# Tuning a minibinder against a Paenibacillus GNAT family N-acetyltransferase

The starting design was a 76-residue minibinder that laid two helices and an extended tail against a GNAT family N-acetyltransferase from Paenibacillus. All structures and binding outcomes here were predicted computationally, not measured.

Target: MSNNVMIPVLTIRSVELGDCEAVTGLLREVGYPMTCGVMKEVMGTTREDSQANMMVAEMDGRVVGVIGMHTAQSLAYPDPAVQITMLVVSGEYRGEGIGKRLVACGEEWGRAQGCYHLFITGANNRIKQVEARAFYNRIGFEKQGYRFSKKLR

Starting binder: MRERRRRAEARLRRLKALPESERRAFLESLDPDELEDLAFAMGREGDPEAQEPYVRVLLMVMLRRRVPIDVVEDDR

Computed backbone of the complex, before any changes:
Amino acid sequence: MSNNVMIPVLTIRSVELGDCEAVTGLLREVGYPMTCGVMKEVMGTTREDSQANMMVAEMDGRVVGVIGMHTAQSLAYPDPAVQITMLVVSGEYRGEGIGKRLVACGEEWGRAQGCYHLFITGANNRIKQVEARAFYNRIGFEKQGYRFSKKLR
Amino acid sequence: MRERRRRAEARLRRLKALPESERRAFLESLDPDELEDLAFAMGREGDPEAQEPYVRVLLMVMLRRRVPIDVVEDDR
């Protein structure tokens, strides 16, 4: 403790418009074709919507993760629940508990909104579904049924 | 997985060949999984900024329909 040991400081905070390039970069890193123009619109809309929130994880002055969420009515629950719509952690910083910390902040926000559940409506075709499933299971999410669909002709 | 990628790439080619006035209707006809596959195909093609105008219309359809953007790798 008395020597020159760097202890990384992880801060979870509300997103700011200045974070646009960093957040766009996180989404592009995982293969989404996000643009700064669209991301600025998303951030602006989120800022003006009391039922939505976007937070970033910052380490050593660098944005390394993002969570986006909103309250939504779910058929599975009588009260509104929090839907996580965006959760990305930089590959360079994975394995350090950042995703868990982001979700924990989302849980706190959800309780403040009067919600009792968090949910994700992840598609089965997501890249690295196995790793995402393991992550969510580890932090306490449970599988809720199956999704079936049929296109109308 | 190669079958799904081929389908997504074919949809991307179709989107690029459509007149601007037909692009939104085409995208609205896709289900969330198909939209996600198309987005990843577009991300593989190159810089999204250089792929205007069809990148923006895809993103706006996905955002309006609340198609999730969540990729979390092994995070402890």

Binder helices 3 and 4 flanked the target's G31–T35 loop, with binder E49 and R56 forming salt bridges to target R28 and E41, respectively. In the tail, I69 and V71 paired like a strand with the backbone around target T85 and L87.

Each design mutated the best binder so far, called the baseline, and only improvements were carried forward.

## 1. E36->I, V71->P, E73->R

E36 grazed target A123 and N125, V71 touched target V30 and hydrogen-bonded to L87, and E73 leaned on target R94. Computed binding held level. Proline, lacking an amide hydrogen, lost the backbone bond, but binder V72 took it over, possibly compensating. R73 sat near the like-charged target R94.

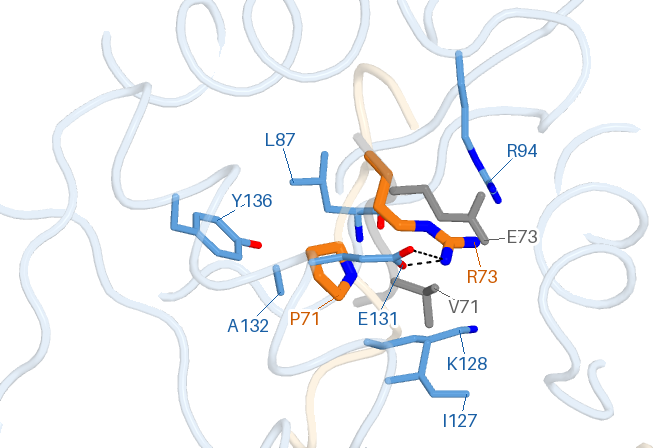
E73->R and V71->P near target L87, R94 and Y136, with old side chains gray, new ones orange and target residues blue. Only one of the repeated predictions is pictured each time, with dashes for its possible hydrogen bonds; the text counts only contacts that most of the models share.

## 2. R4->G, G43->A, L63->F

R4 contacted target N125, G43 skimmed G31 and P33, and L63 met V42. Predicted stability was essentially unchanged. A43 reached target P33 and F63 spread across target M34, V38, V42 and M86, perhaps offsetting the lost R4 contact.

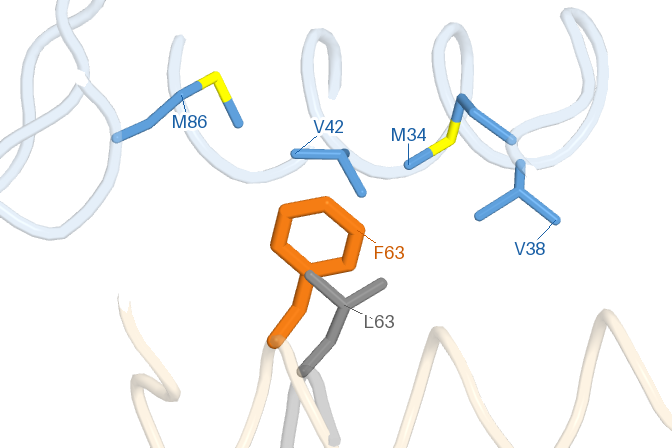
L63->F beside target M34, V38, V42 and M86.

## 3. A39->M, R66->F, E73->Q

The old residues rested on target P33, H70 and R94, respectively. Computed binding went down. All three contacts survived and M39 added target Y32, so the contacts did not explain the loss.

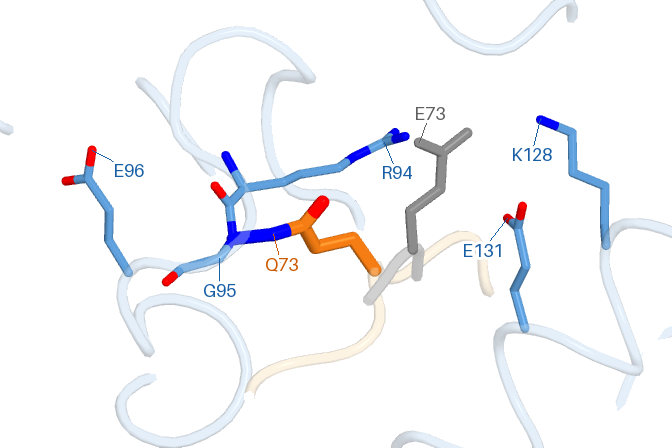
E73->Q near target R94, G95 and E96.

## 4. L59->M

L59, in helix 4, sat against target P33, M34 and V38. This mutation was predicted to stabilize the complex and entered the baseline. M59 kept target P33 and M34, while binder V55 gained target M34 and T35, and binder R56 gained target V38. Unbranched, flexible methionine may have let its neighbors settle closer.

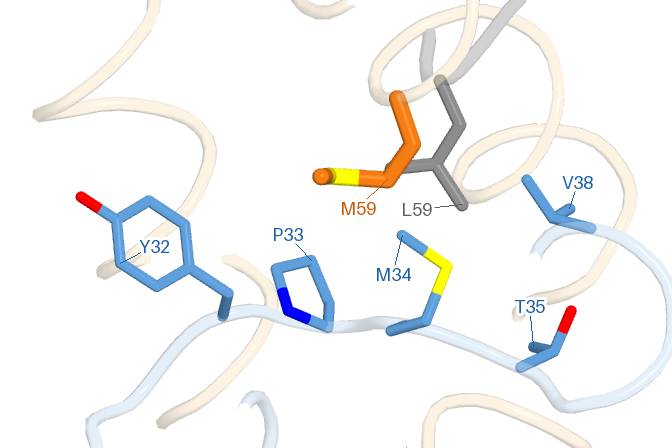
L59->M beside target P33, M34 and V38.

## 5. D31->F, V55->L, R56->K

D31 brushed target K151, V55 covered target P33–T35, and R56 engaged target V38 and E41. The combination was predicted to destabilize the complex. F31 lay along target S149–K151, L55 added target V38, and K56 kept the salt bridge. However, binder P48, M59 and M60 each lost a contact, suggesting disturbed packing nearby.

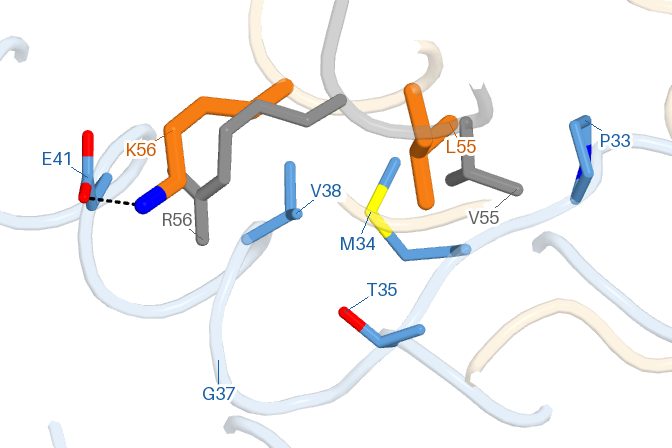
V55->L and R56->K near target M34, V38 and E41.

## 6. P32->I, P48->E, M62->Y

P32 had no consistent partner, P48 touched target R28 and P33, and M62 touched target Y32. Computed binding barely moved. I32 reached target A123, E48 formed a salt bridge to target R28, and Y62 retained target Y32. Losses along helix 4 may have cancelled the gains.

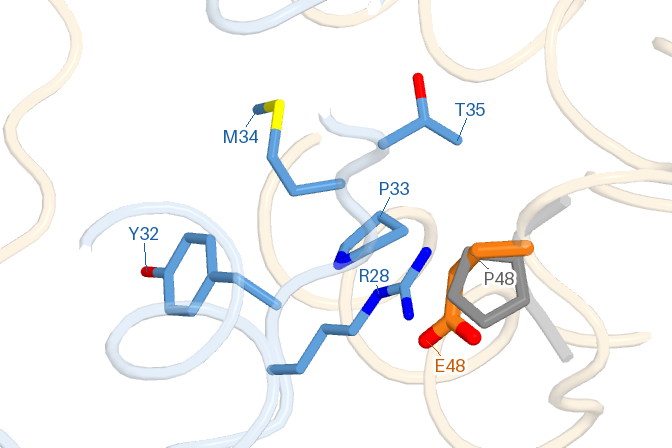
P48->E near target R28, P33 and M34.

## 7. R66->H

At the tail's start, R66 hydrogen-bonded to target H70 and lay against Q83 and T85. The prediction stayed about the same. Histidine touched target H70 and T85 without the hydrogen bond, suggesting that bond was dispensable.

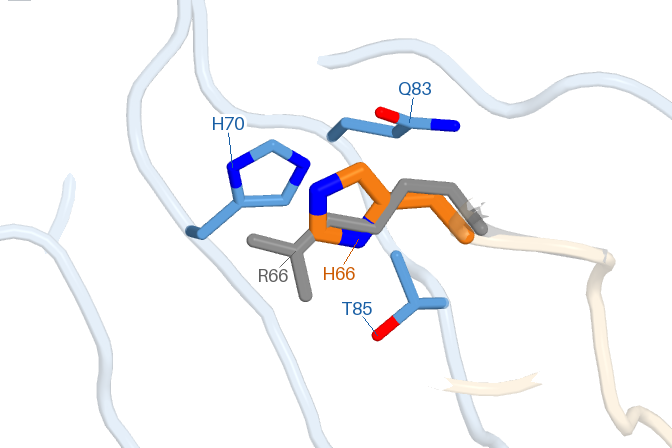
R66->H beside target H70, Q83 and T85.

## 8. F40->L, M42->F, D75->R

F40 covered target G31 and Y32, M42 met target P33, and D75 paired with target R138. No clear change in computed binding followed. Both helix 3 replacements kept their contacts, apparently tolerating different hydrophobic shapes, while R75 lost the salt bridge.

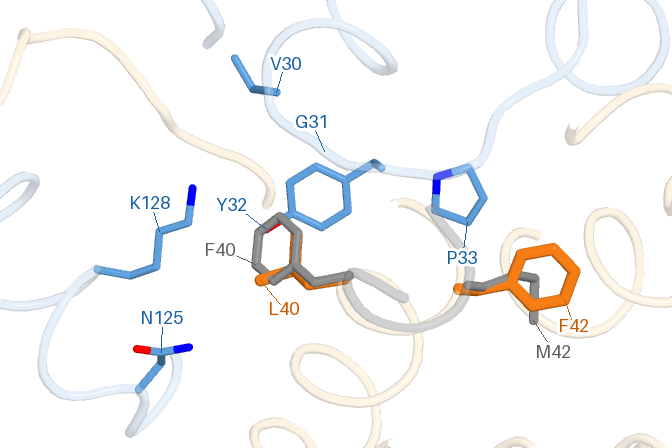
F40->L and M42->F near target G31, Y32 and P33.

## 9. E36->D, R66->Q, E73->G

E36 bonded to target Y32 and K128, R66 bonded to target H70, and E73 hovered near target R94. Predicted stability held steady. D36 and Q66 preserved the hydrogen bonds, and G73 remained peripheral. The lost salt bridge to target K128 seemed to matter little.

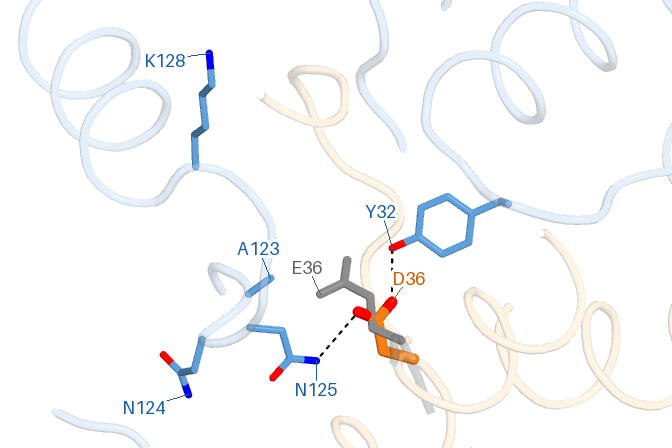
E36->D near target Y32 and K128.

## 10. F40->L, E49->D, V72->F

F40 touched target G31 and Y32, E49 engaged target R28 and T35, and V72 nestled against target L87, A132 and F135. The set was neutral for computed binding. L40 kept its partners, D49 kept the salt bridge, and F72 retained target A132 and F135 but left L87, so the extra bulk brought no apparent benefit here.

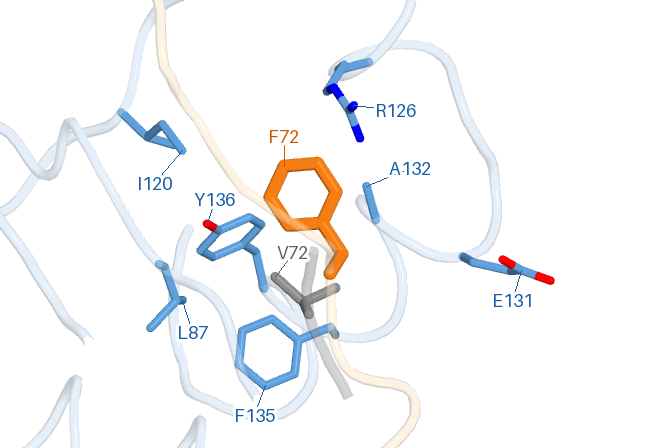
V72->F near target L87, A132 and F135.

## 11. D33->Q, E49->N, R56->Y

D33 skimmed target A123–N125, while E49 and R56 held the salt bridges to target R28 and E41. Computed binding fell sharply, and the binder could not be placed reliably. Removing both charge pairs was a plausible cause, though no single mutation could be blamed.

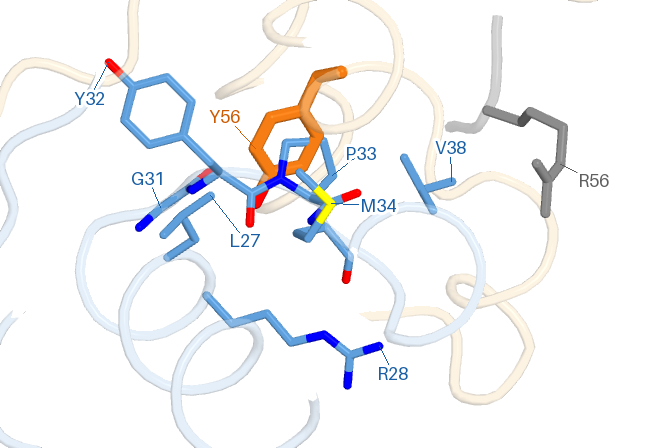
R56->Y, overlaid on the baseline pose, near target P33, M34 and V38.

## 12. E73->Q

E73 made only glancing contact with target R94, G95, F135 and R138. Removing its charge left predicted stability much as it was. Q73 met target V89 and F135, and binder D74 gained a backbone bond to target G95. In hindsight, design 3's loss more likely involved A39->M or R66->F.

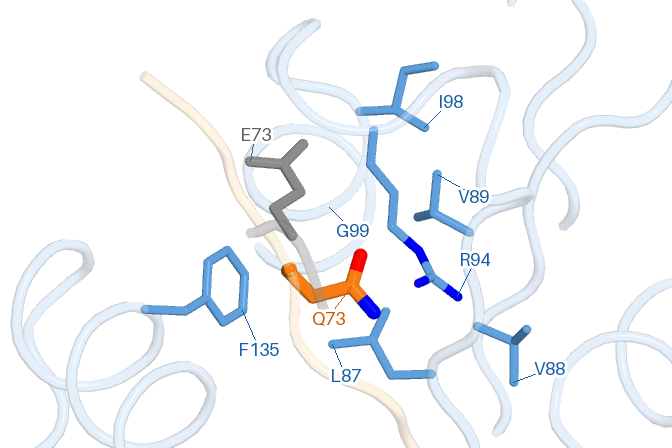
E73->Q near target V89, R94 and F135.

## 13. E36->I, R66->H, V72->F

E36 engaged target Y32 and K128, R66 spanned target H70, Q83 and T85, and V72 touched target L87, A132 and F135. Computed binding stayed flat. I36 lost its polar bonds, H66 hydrogen-bonded to target H70, and F72 lay against target Q129, E131 and A132. Gains and losses may have balanced.

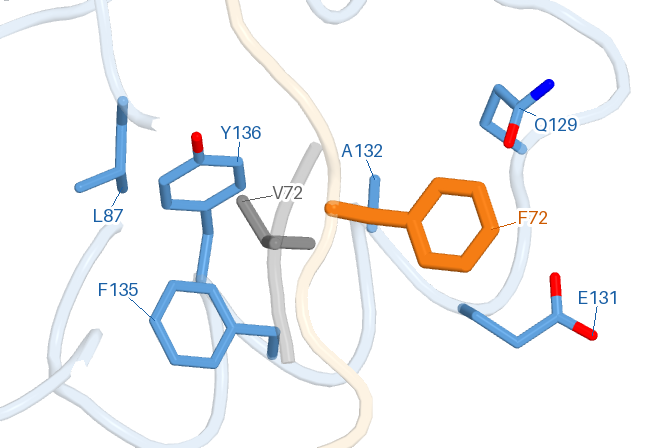
V72->F near target Q129, E131 and A132.

## 14. P48->L, P68->L, D74->R

P48 rested on target R28 and P33, P68 lightly touched target T85 and its surroundings, and D74 grazed target G95. Computed binding went up, and all three mutations were kept. L48 held the same partners, R74 stayed loosely engaged, and L68 packed against target I84, T85 and I120. That added packing was a likely contributor, although it was not tested alone.

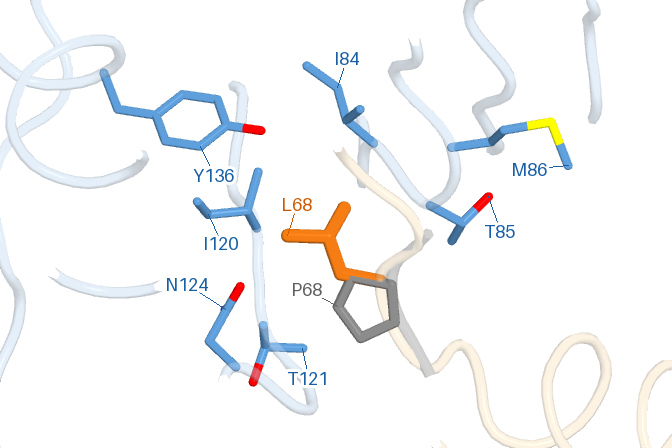
P68->L beside target I84, T85 and I120.

## 15. E36->T, G43->N, V72->F

E36 contacted target Y32, A123 and K128, G43 scarcely reached target G31 and P33, and V72 touched target L87 and F135. Together the mutations were predicted to stabilize the complex, giving a new baseline.

T36 leaned on target Y32. N43 covered target G31–P33 and hydrogen-bonded to the backbone of target R28, while F72 fitted against target E131, A132, F135 and Y136. Because V72->F had appeared in neutral designs, asparagine filling the space beside the loop was an attractive explanation, but the three may have cooperated.

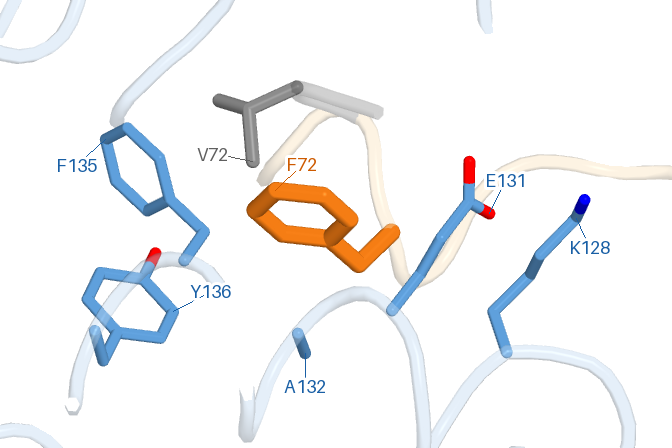
V72->F near target E131, A132, F135 and Y136, with the old binder overlaid on the new pose.

## 16. N43->G, R66->F, L68->P

N43 held target R28 and G31–P33, R66 lay across target H70, Q83 and T85, and L68 touched target T85. The predicted complex was strongly destabilized. The binder shifted, and all three replacements made only faint contact, suggesting that helix 3 and the tail had loosened together.

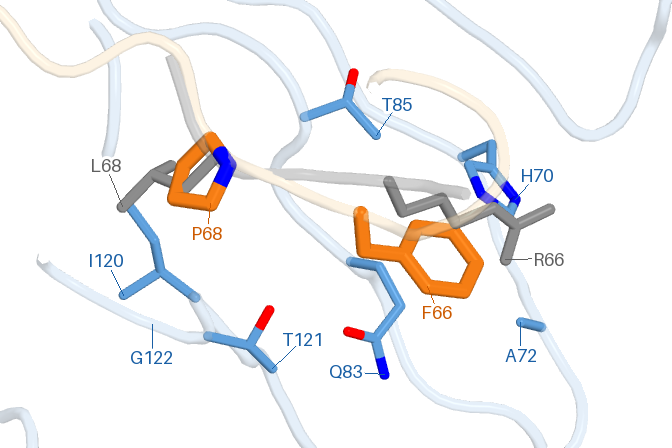
L68->P and R66->F near target H70, Q83, T85 and T121.

## What the predictions favored

Design 15 was best overall, with computed binding far above the start. It carried E36->T, G43->N, P48->L, L59->M, P68->L, V72->F and D74->R.

Final binder: MRERRRRAEARLRRLKALPESERRAFLESLDPDELTDLAFAMNREGDLEAQEPYVRVLMMVMLRRRVLIDVFERDR

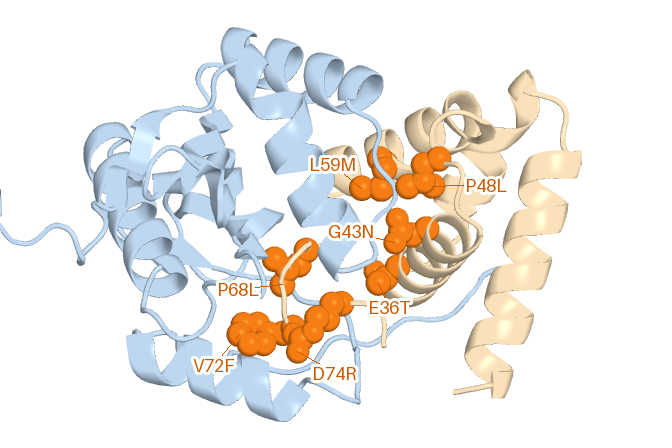
The final complex, with the target pale blue, the binder pale orange and mutated side chains as orange spheres.

The predictions favored hydrophobic cover over the target's G31–M34 loop from binder positions 39, 40, 42, 48, 55, 59 and 62. Methionine at 59 was the only individually demonstrated gain. Asparagine at 43, part of a favored combination, added a hydrogen bond to the target backbone. Around this patch, the better designs kept an acid at 49 facing target R28 and arginine at 56 facing target E41.

In the tail, the favored arrangement paired the backbone of binder 69 and 71 with the target's T85–L87 strand, with leucine at 68 alongside. Phenylalanine at 72 suited the target helix around F135, though it accompanied a gain only with T36 and N43. Binder position 66 accepted polar arginine, histidine or glutamine, and 73 was permissive.

The changes to avoid, each seen only in combinations, were removing the charges at 49 and 56 together, putting phenylalanine at 66, returning 43 and 68 to glycine and proline, and combining F31 with L55 and K56.